Substitutions in a minibinder against a DUF4258 domain-containing protein

Target, a DUF4258 domain-containing protein from Yersiniaceae: MDFIPPDNISEFPLRPAAARALLQQLATSHTERIFLSAHVRQRMAERRISLRQILSVLGSRHSRFTEQPHLTPAGDWKLNMLGVAAGERIEVVVVLKRVANDPAALVVTVMIH

Starting binder, 69 residues: MSRLERVVRERSERVMKEFGIRDPDFVFAITMNRLEEEQDEDIRREMTDDAVMRLVTEAVEEEKERAAA

Folding the sequences together gives this model.
Amino acid sequence: MDFIPPDNISEFPLRPAAARALLQQLATSHTERIFLSAHVRQRMAERRISLRQILSVLGSRHSRFTEQPHLTPAGDWKLNMLGVAAGERIEVVVVLKRVANDPAALVVTVMIH
Amino acid sequence: MSRLERVVRERSERVMKEFGIRDPDFVFAITMNRLEEEQDEDIRREMTDDAVMRLVTEAVEEEKERAAA
Repeated sequence: MDFIPPDNISEFPLRPAAARALLQQLATSHTERIFLSAHVRQRMAERRISLRQILSVLGSRHSRFTEQPHLTPAGDWKLNMLGVAAGERIEVVVVLKRVANDPAALVVTVMIH
Repeated sequence: MSRLERVVRERSERVMKEFGIRDPDFVFAITMNRLEEEQDEDIRREMTDDAVMRLVTEAVEEEKERAAA
């Protein structure tokens, strides 16, 4: 495994800068660790949103949090990022899974504005 | 039990153990991503989102029953 996560992903609370850094790293260098829920796969087909557009939003320094990282009851960090990709304003809802040796990002849904 | 059913159940159980998760949406997303590397043409043809989600949901429910015992 050649992925090296930011030092503070396992810390509580997960700071917004650390969440952004992890997402940028995943979206640009470790896209195989970004997973798509069945719901978001359906949304992508309905709205004709590509994986490339989602990755662009997650990896861009211009995207902004519309919901800061917050802890879910399951112990995962959930956040929303809004950005522009291929001319669409896209909000991406993501859950970061806290696994000691294998961090992952789950895309829960996408919304077009 | 079909070959798809056996593979999906085995993979989803492994995902649940590895990640410590029991949410069907999480288990589906990870399981499906790993299944997309499958080279068996019959599996590839049969692994629709709906089929895999149904099988994952069943595997998750069985695991919850085992854990609750």

The site spans the target's strand residues F35, L36 and L106, loop residues S37 and V99, and a helix carrying A38 and R41. The binder meets it mainly with helix 2, supported by helices 1 and 4. All structures and outcomes here come from computation, and no affinity has been measured.

1. N33->Q. Binder N33, in helix 2, only grazes target F35. The substitution is likely a large improvement, and the mutant becomes the running best. Q33 packs against F35 and hydrogen bonds to the backbone of target E32. The extra methylene probably gives the amide the reach it lacked.

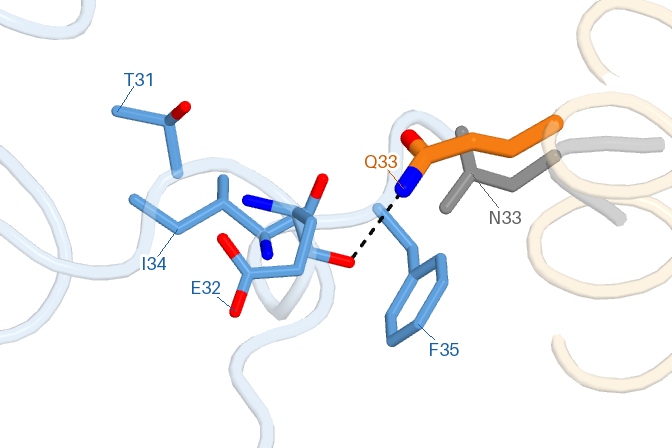
N33->Q near target E32 and F35, with the old side chain gray, the new one orange and target residues blue. In every panel, a dashed line is a polar contact in that particular model; some don't hold up in repeat predictions, and the text doesn't count them.

2. E18->V and Q33->F. Binder E18, in helix 1, brushes target V99, while Q33 contacts target F35 and the E32 backbone. The mutant is predicted to underperform the running best by a wide margin. No reliable binding mode emerges. Phenylalanine cannot make the amide's hydrogen bond and valine suits helices poorly, so either could be responsible.

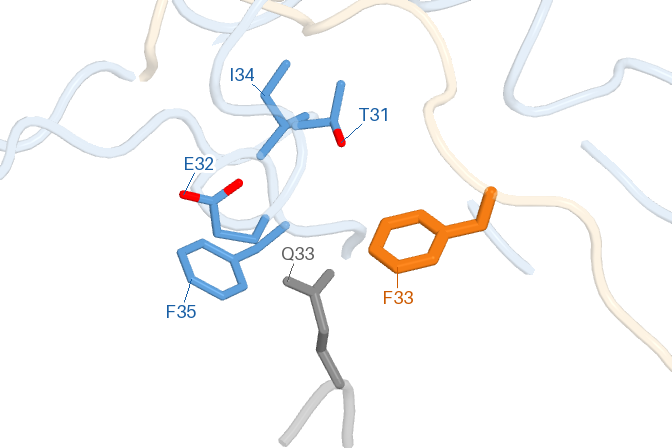
Q33->F laid onto the earlier pose, near target E32, I34 and F35.

3. M32->W. Binder M32, in helix 2, lies against target R41. Should the binder carry this substitution, its predicted affinity falls sharply. W32 also lies against R41, but binder D49 stops packing there. An indole can pair well with arginine, yet in this setting its bulk may disturb the neighboring contact.

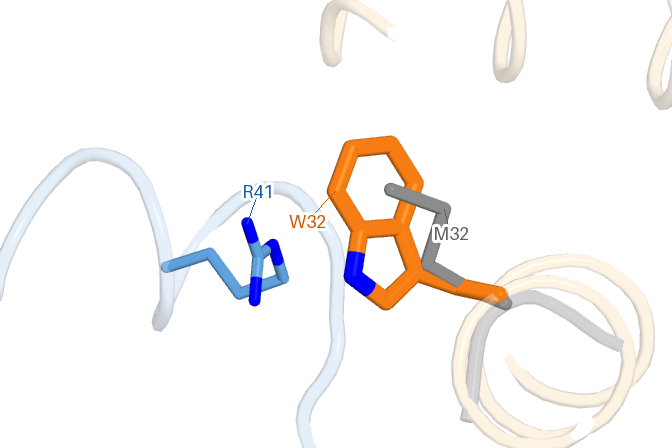
M32->W beside target R41.

4. F28->E and D49->E. Binder F28, in helix 2, covers target S37, A38 and R41, and D49, in helix 4, forms a salt bridge with R41. Computed affinity stands below that of the running best. Both glutamates pair with R41, but the packing at 28 and binder E36's salt bridge disappear. Added charge may be a poor trade for the ring, though the two substitutions are not separated.

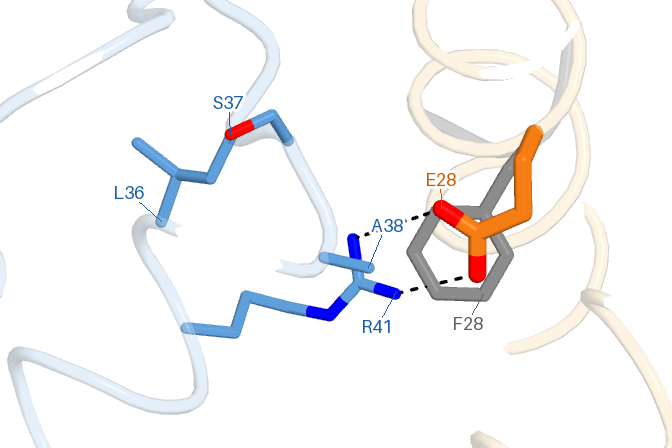
F28->E near target S37, A38 and R41.

5. A29->G and M32->W. Binder A29, in helix 2, rests on target F35, and M32 on target R41. We'd expect this mutant to bind more strongly than the running best, and both substitutions carry forward. G29 only skims target F35 and L36, while W32 stays on R41. Binder F26 gains target F35 in place of V95, F19 reaches target A100, and D23 nears the like charge of target D76. Q33's hydrogen bond and E36's salt bridge are lost.

Glycine is the only difference from mutant 3, so removing a methyl may let the tryptophan-bearing helix seat better. Whether W32 itself helps is unknown, since G29 is not tried alone.

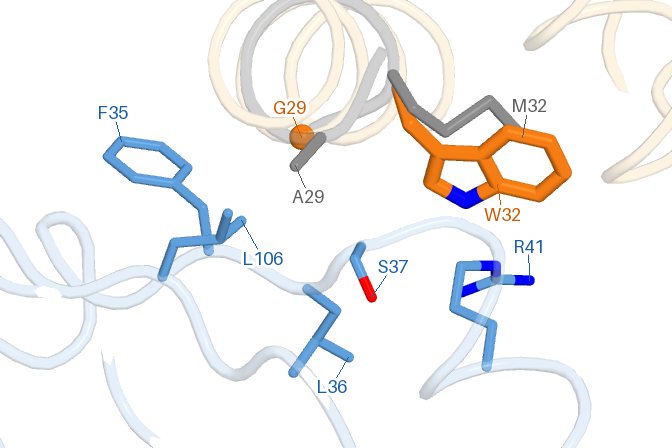
A29->G and M32->W near target F35, L36, R41 and L106.

6. D23->E. Binder D23 sits in a loop close to target D76. The substitution is likely a setback. E23 forms a salt bridge with target K97 but remains near D76, while binder F19 loses target A100 and F26 loses target F35 and V99. The lost packing seems to outweigh the new ion pair.

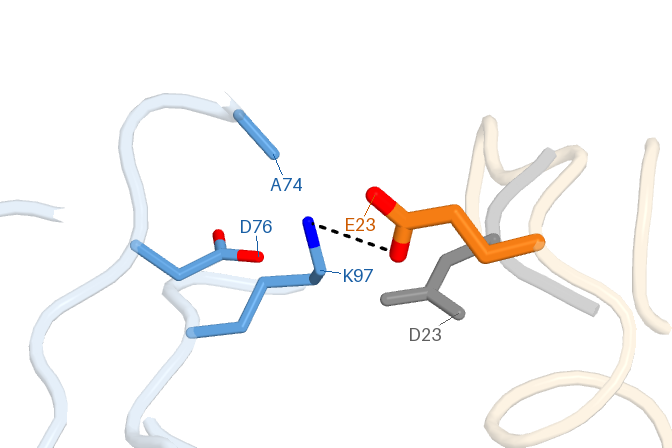
D23->E near target D76 and K97.

7. Q33->H. Binder Q33 now simply packs on target F35. In the prediction, the mutant underperforms the running best. H33 keeps that contact, but binder F26 loses its own with F35. The stiffer ring may share this surface less easily than glutamine does.

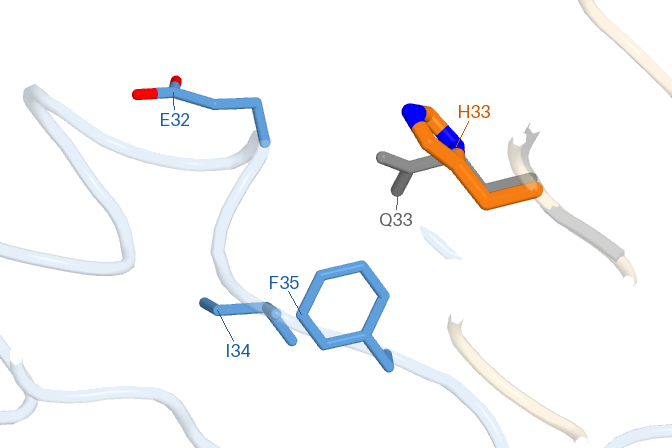
Q33->H near target E32, I34 and F35.

8. F28->Y. Binder F28 spans target S37, A38 and R41. With tyrosine here, affinity is expected to fall. Y28 touches the same three residues, so the contacts do not explain the loss. Burying a hydroxyl without a partner is one possible cost.

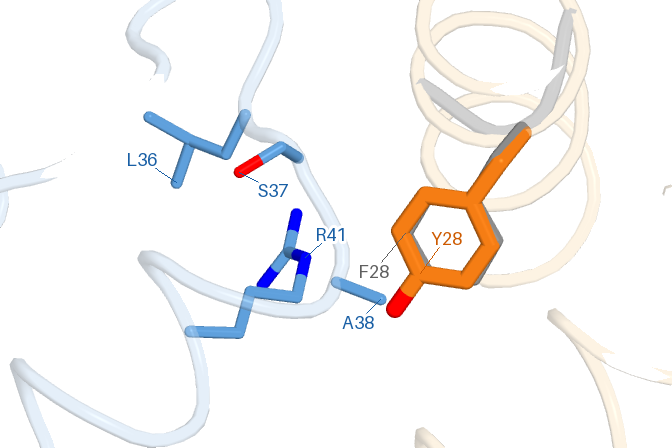
F28->Y near target S37, A38 and R41.

9. D25->P. Binder D25, early in helix 2, makes glancing contact with target L106. Modelled affinity stands far below that of the running best. The mutant has no dependable placement on the target. With so little contact to lose, the cause may be proline's backbone constraint or the loss of an aspartate that stabilizes the start of the helix.

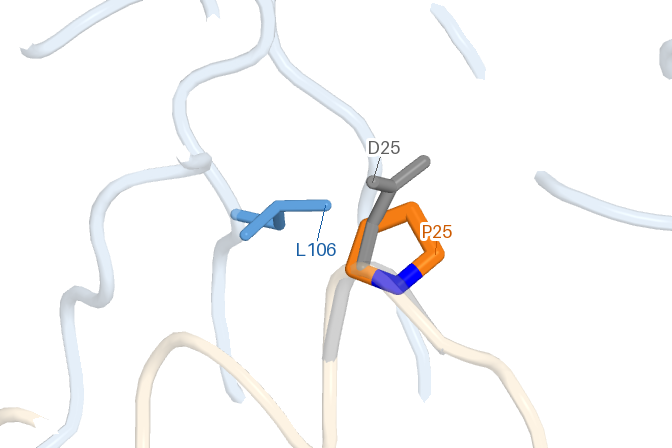
D25->P laid onto the earlier pose, beside target L106.

10. G29->M. Binder G29 lies lightly against target F35 and L36. We'd expect much weaker binding than the running best's. M29 packs on target F35, L36, S37 and L106, but the binder shifts. Q33 gains hydrogen bonds to the target backbone at I34 and L36, while F19 loses target A100, F26 loses F35, and binder R34 approaches the like-charged target R33. The long side chain probably acts as a wedge.

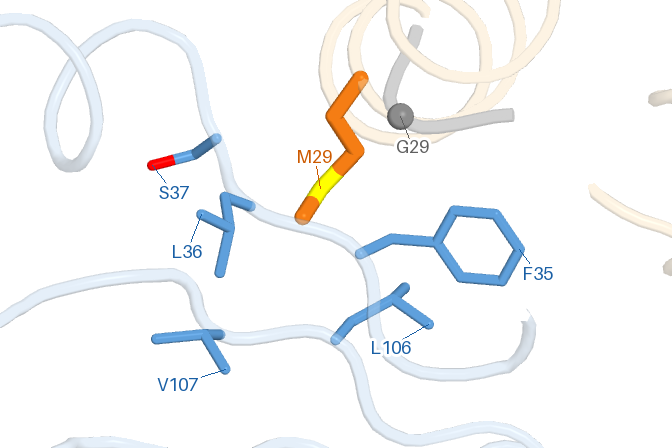
G29->M near target F35, L36, S37 and L106.

11. D49->N. Binder D49 packs on target R41 and Q42 and forms a salt bridge with R41. This is likely a major setback. The prediction no longer settles on a clear complex. Asparagine has nearly the same shape but no charge, which suggests that the ion pair anchors helix 4.

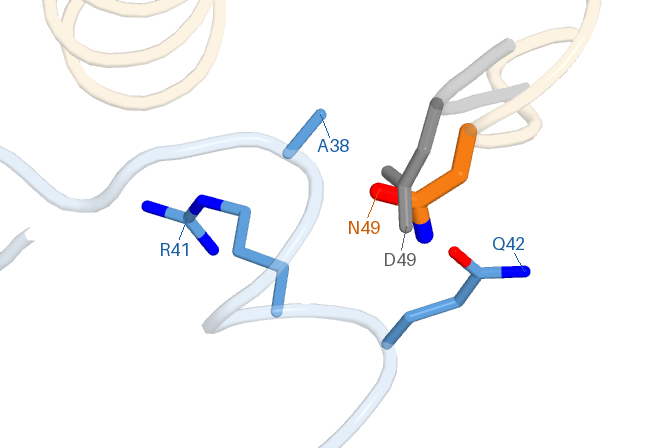
D49->N near target A38, R41 and Q42.

12. F26->Y. Binder F26, in helix 2, nestles among target F35, K97, V99, A105 and L106. The mutant is computed to underperform the running best. The binder moves, leaving Y26 on target L106 and V108. Binder F19 trades target A100 for F35, D25 makes a backbone hydrogen bond with target A38, and F28 loses target S37. The largely nonpolar pocket seems to have no place for a hydroxyl.

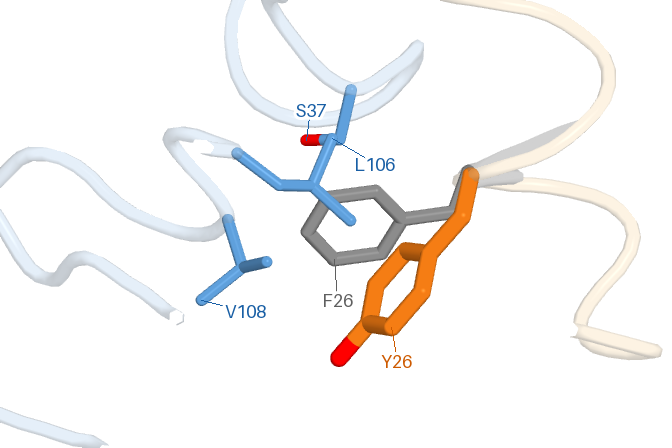
F26->Y near target S37, L106 and V108, with the old binder laid onto the new pose.

13. Q33->L and D49->N. Binder Q33 contacts target F35, and D49 contacts target R41 and Q42. Should the binder carry both substitutions, its predicted affinity drops steeply. No trustworthy pose is found. D49->N does this alone in mutant 11, so we learn only that leucine does not rescue it.

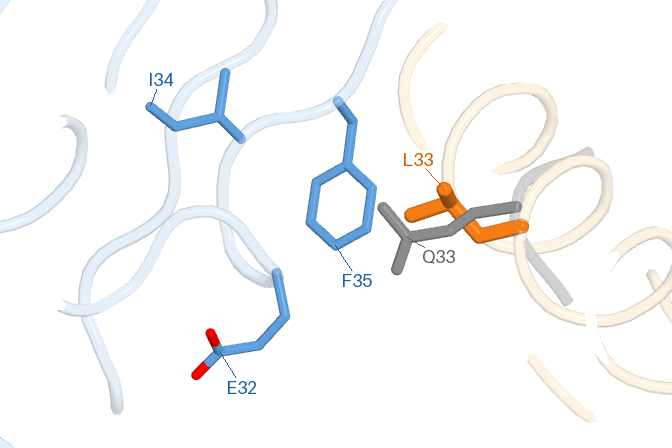
Q33->L laid onto the earlier pose, near target E32, I34 and F35.

14. G29->Y and D50->H. Binder G29 skims target F35 and L36, and D50, in helix 4, hydrogen bonds to target Q42. Predicted affinity stands far below that of the running best. The binder's position becomes uncertain. Crowding at 29 would fit the methionine result, but the change at 50 may also contribute.

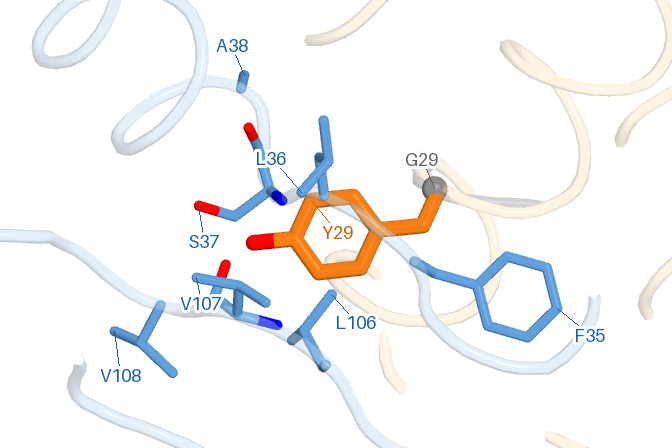
G29->Y laid onto the earlier pose, near target F35, L36, S37 and L106.

15. F28->H. Binder F28 lies across target S37, A38 and R41. We'd expect this mutant to bind far more weakly than the running best. H28 keeps A38 and hydrogen bonds to R41, but packing is lost between binder F26 and target F35, D49 and R41, and M53 and A38. As with glutamate and tyrosine, polarity appears to suit this patch less well than a plain phenyl ring.

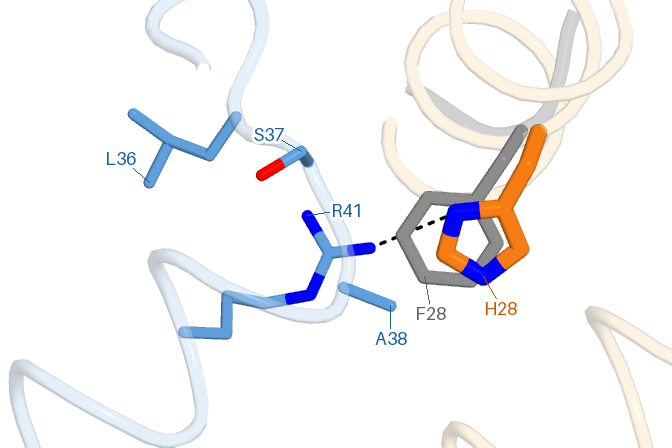
F28->H near target S37, A38 and R41.

16. D50->P. Binder D50 hydrogen bonds to target Q42. The substitution is likely a severe setback. P50 makes no consistent target contact, and binder F26 loses target F35. Besides removing the hydrogen bond, proline probably distorts helix 4 right beside D49.

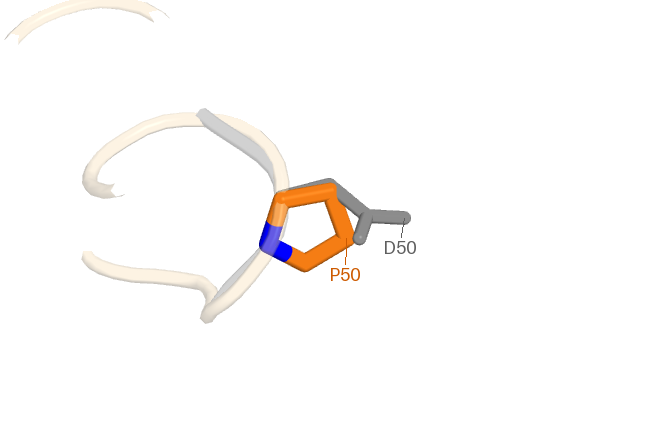
D50->P, with the old binder laid onto the new pose and no target residue near enough to draw.

17. I30->V. Binder I30, in helix 2, rests on target F35. The mutant is predicted to outperform the running best and replaces it. V30 keeps F35, binder I21 gains target K97, and Q33 hydrogen bonds to the backbone of target I34. Meanwhile F19 loses target A100, and F26 loses target V99 and A105. The shorter side chain may let the helix settle more comfortably along the strand.

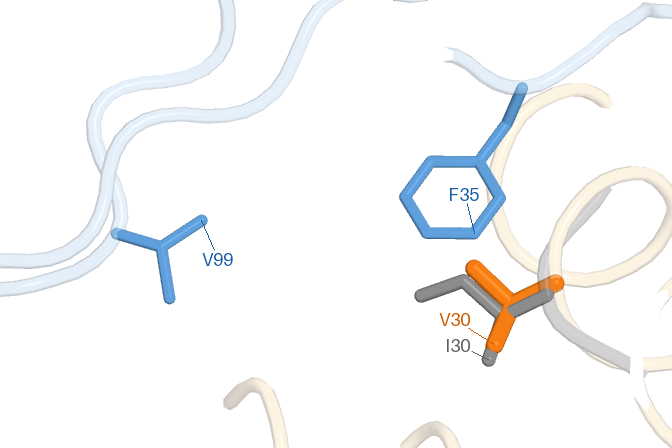
I30->V near target F35 and V99.

Mutant 17 is the overall best, carrying A29->G, I30->V, M32->W and N33->Q. Its modelled interface is confident, and it is predicted to bind far better than the starting design.

Final binder: MSRLERVVRERSERVMKEFGIRDPDFVFGVTWQRLEEEQDEDIRREMTDDAVMRLVTEAVEEEKERAAA

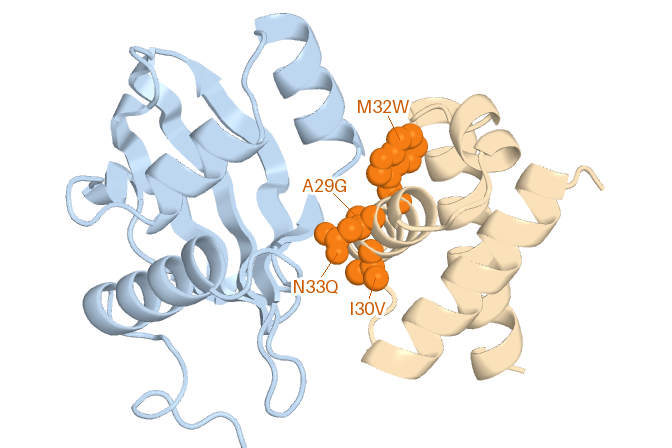
The final complex, with the target pale blue, the binder pale orange and side chains that differ from the start as orange spheres.

For this target, the predictions favor two phenylalanines in binder helix 2: F26 against target F35, K97, A104 and L106, and F28 across target S37, A38 and R41. Around target F35 they favor a close fit, with valine at binder 30, glutamine at 33 to reach the strand backbone, and glycine at 29, at least when W32 is present. Tryptophan at 32 is supported only alongside that glycine.

Target R41 calls for a negative charge at binder 49, with M53 nearby on target A38. At the other edge, binder F19 covers target V99, while I21 and D23 meet target K97, the aspartate through a salt bridge.

The predictions disfavor polar groups at binder 26 and 28, bulk at 29, histidine at 33, glutamate at 23, a neutral amide at 49, and proline at 25 or 50. An added salt bridge or hydrogen bond is not enough to favor a mutant, and several that gain one while losing packing are predicted to bind more weakly.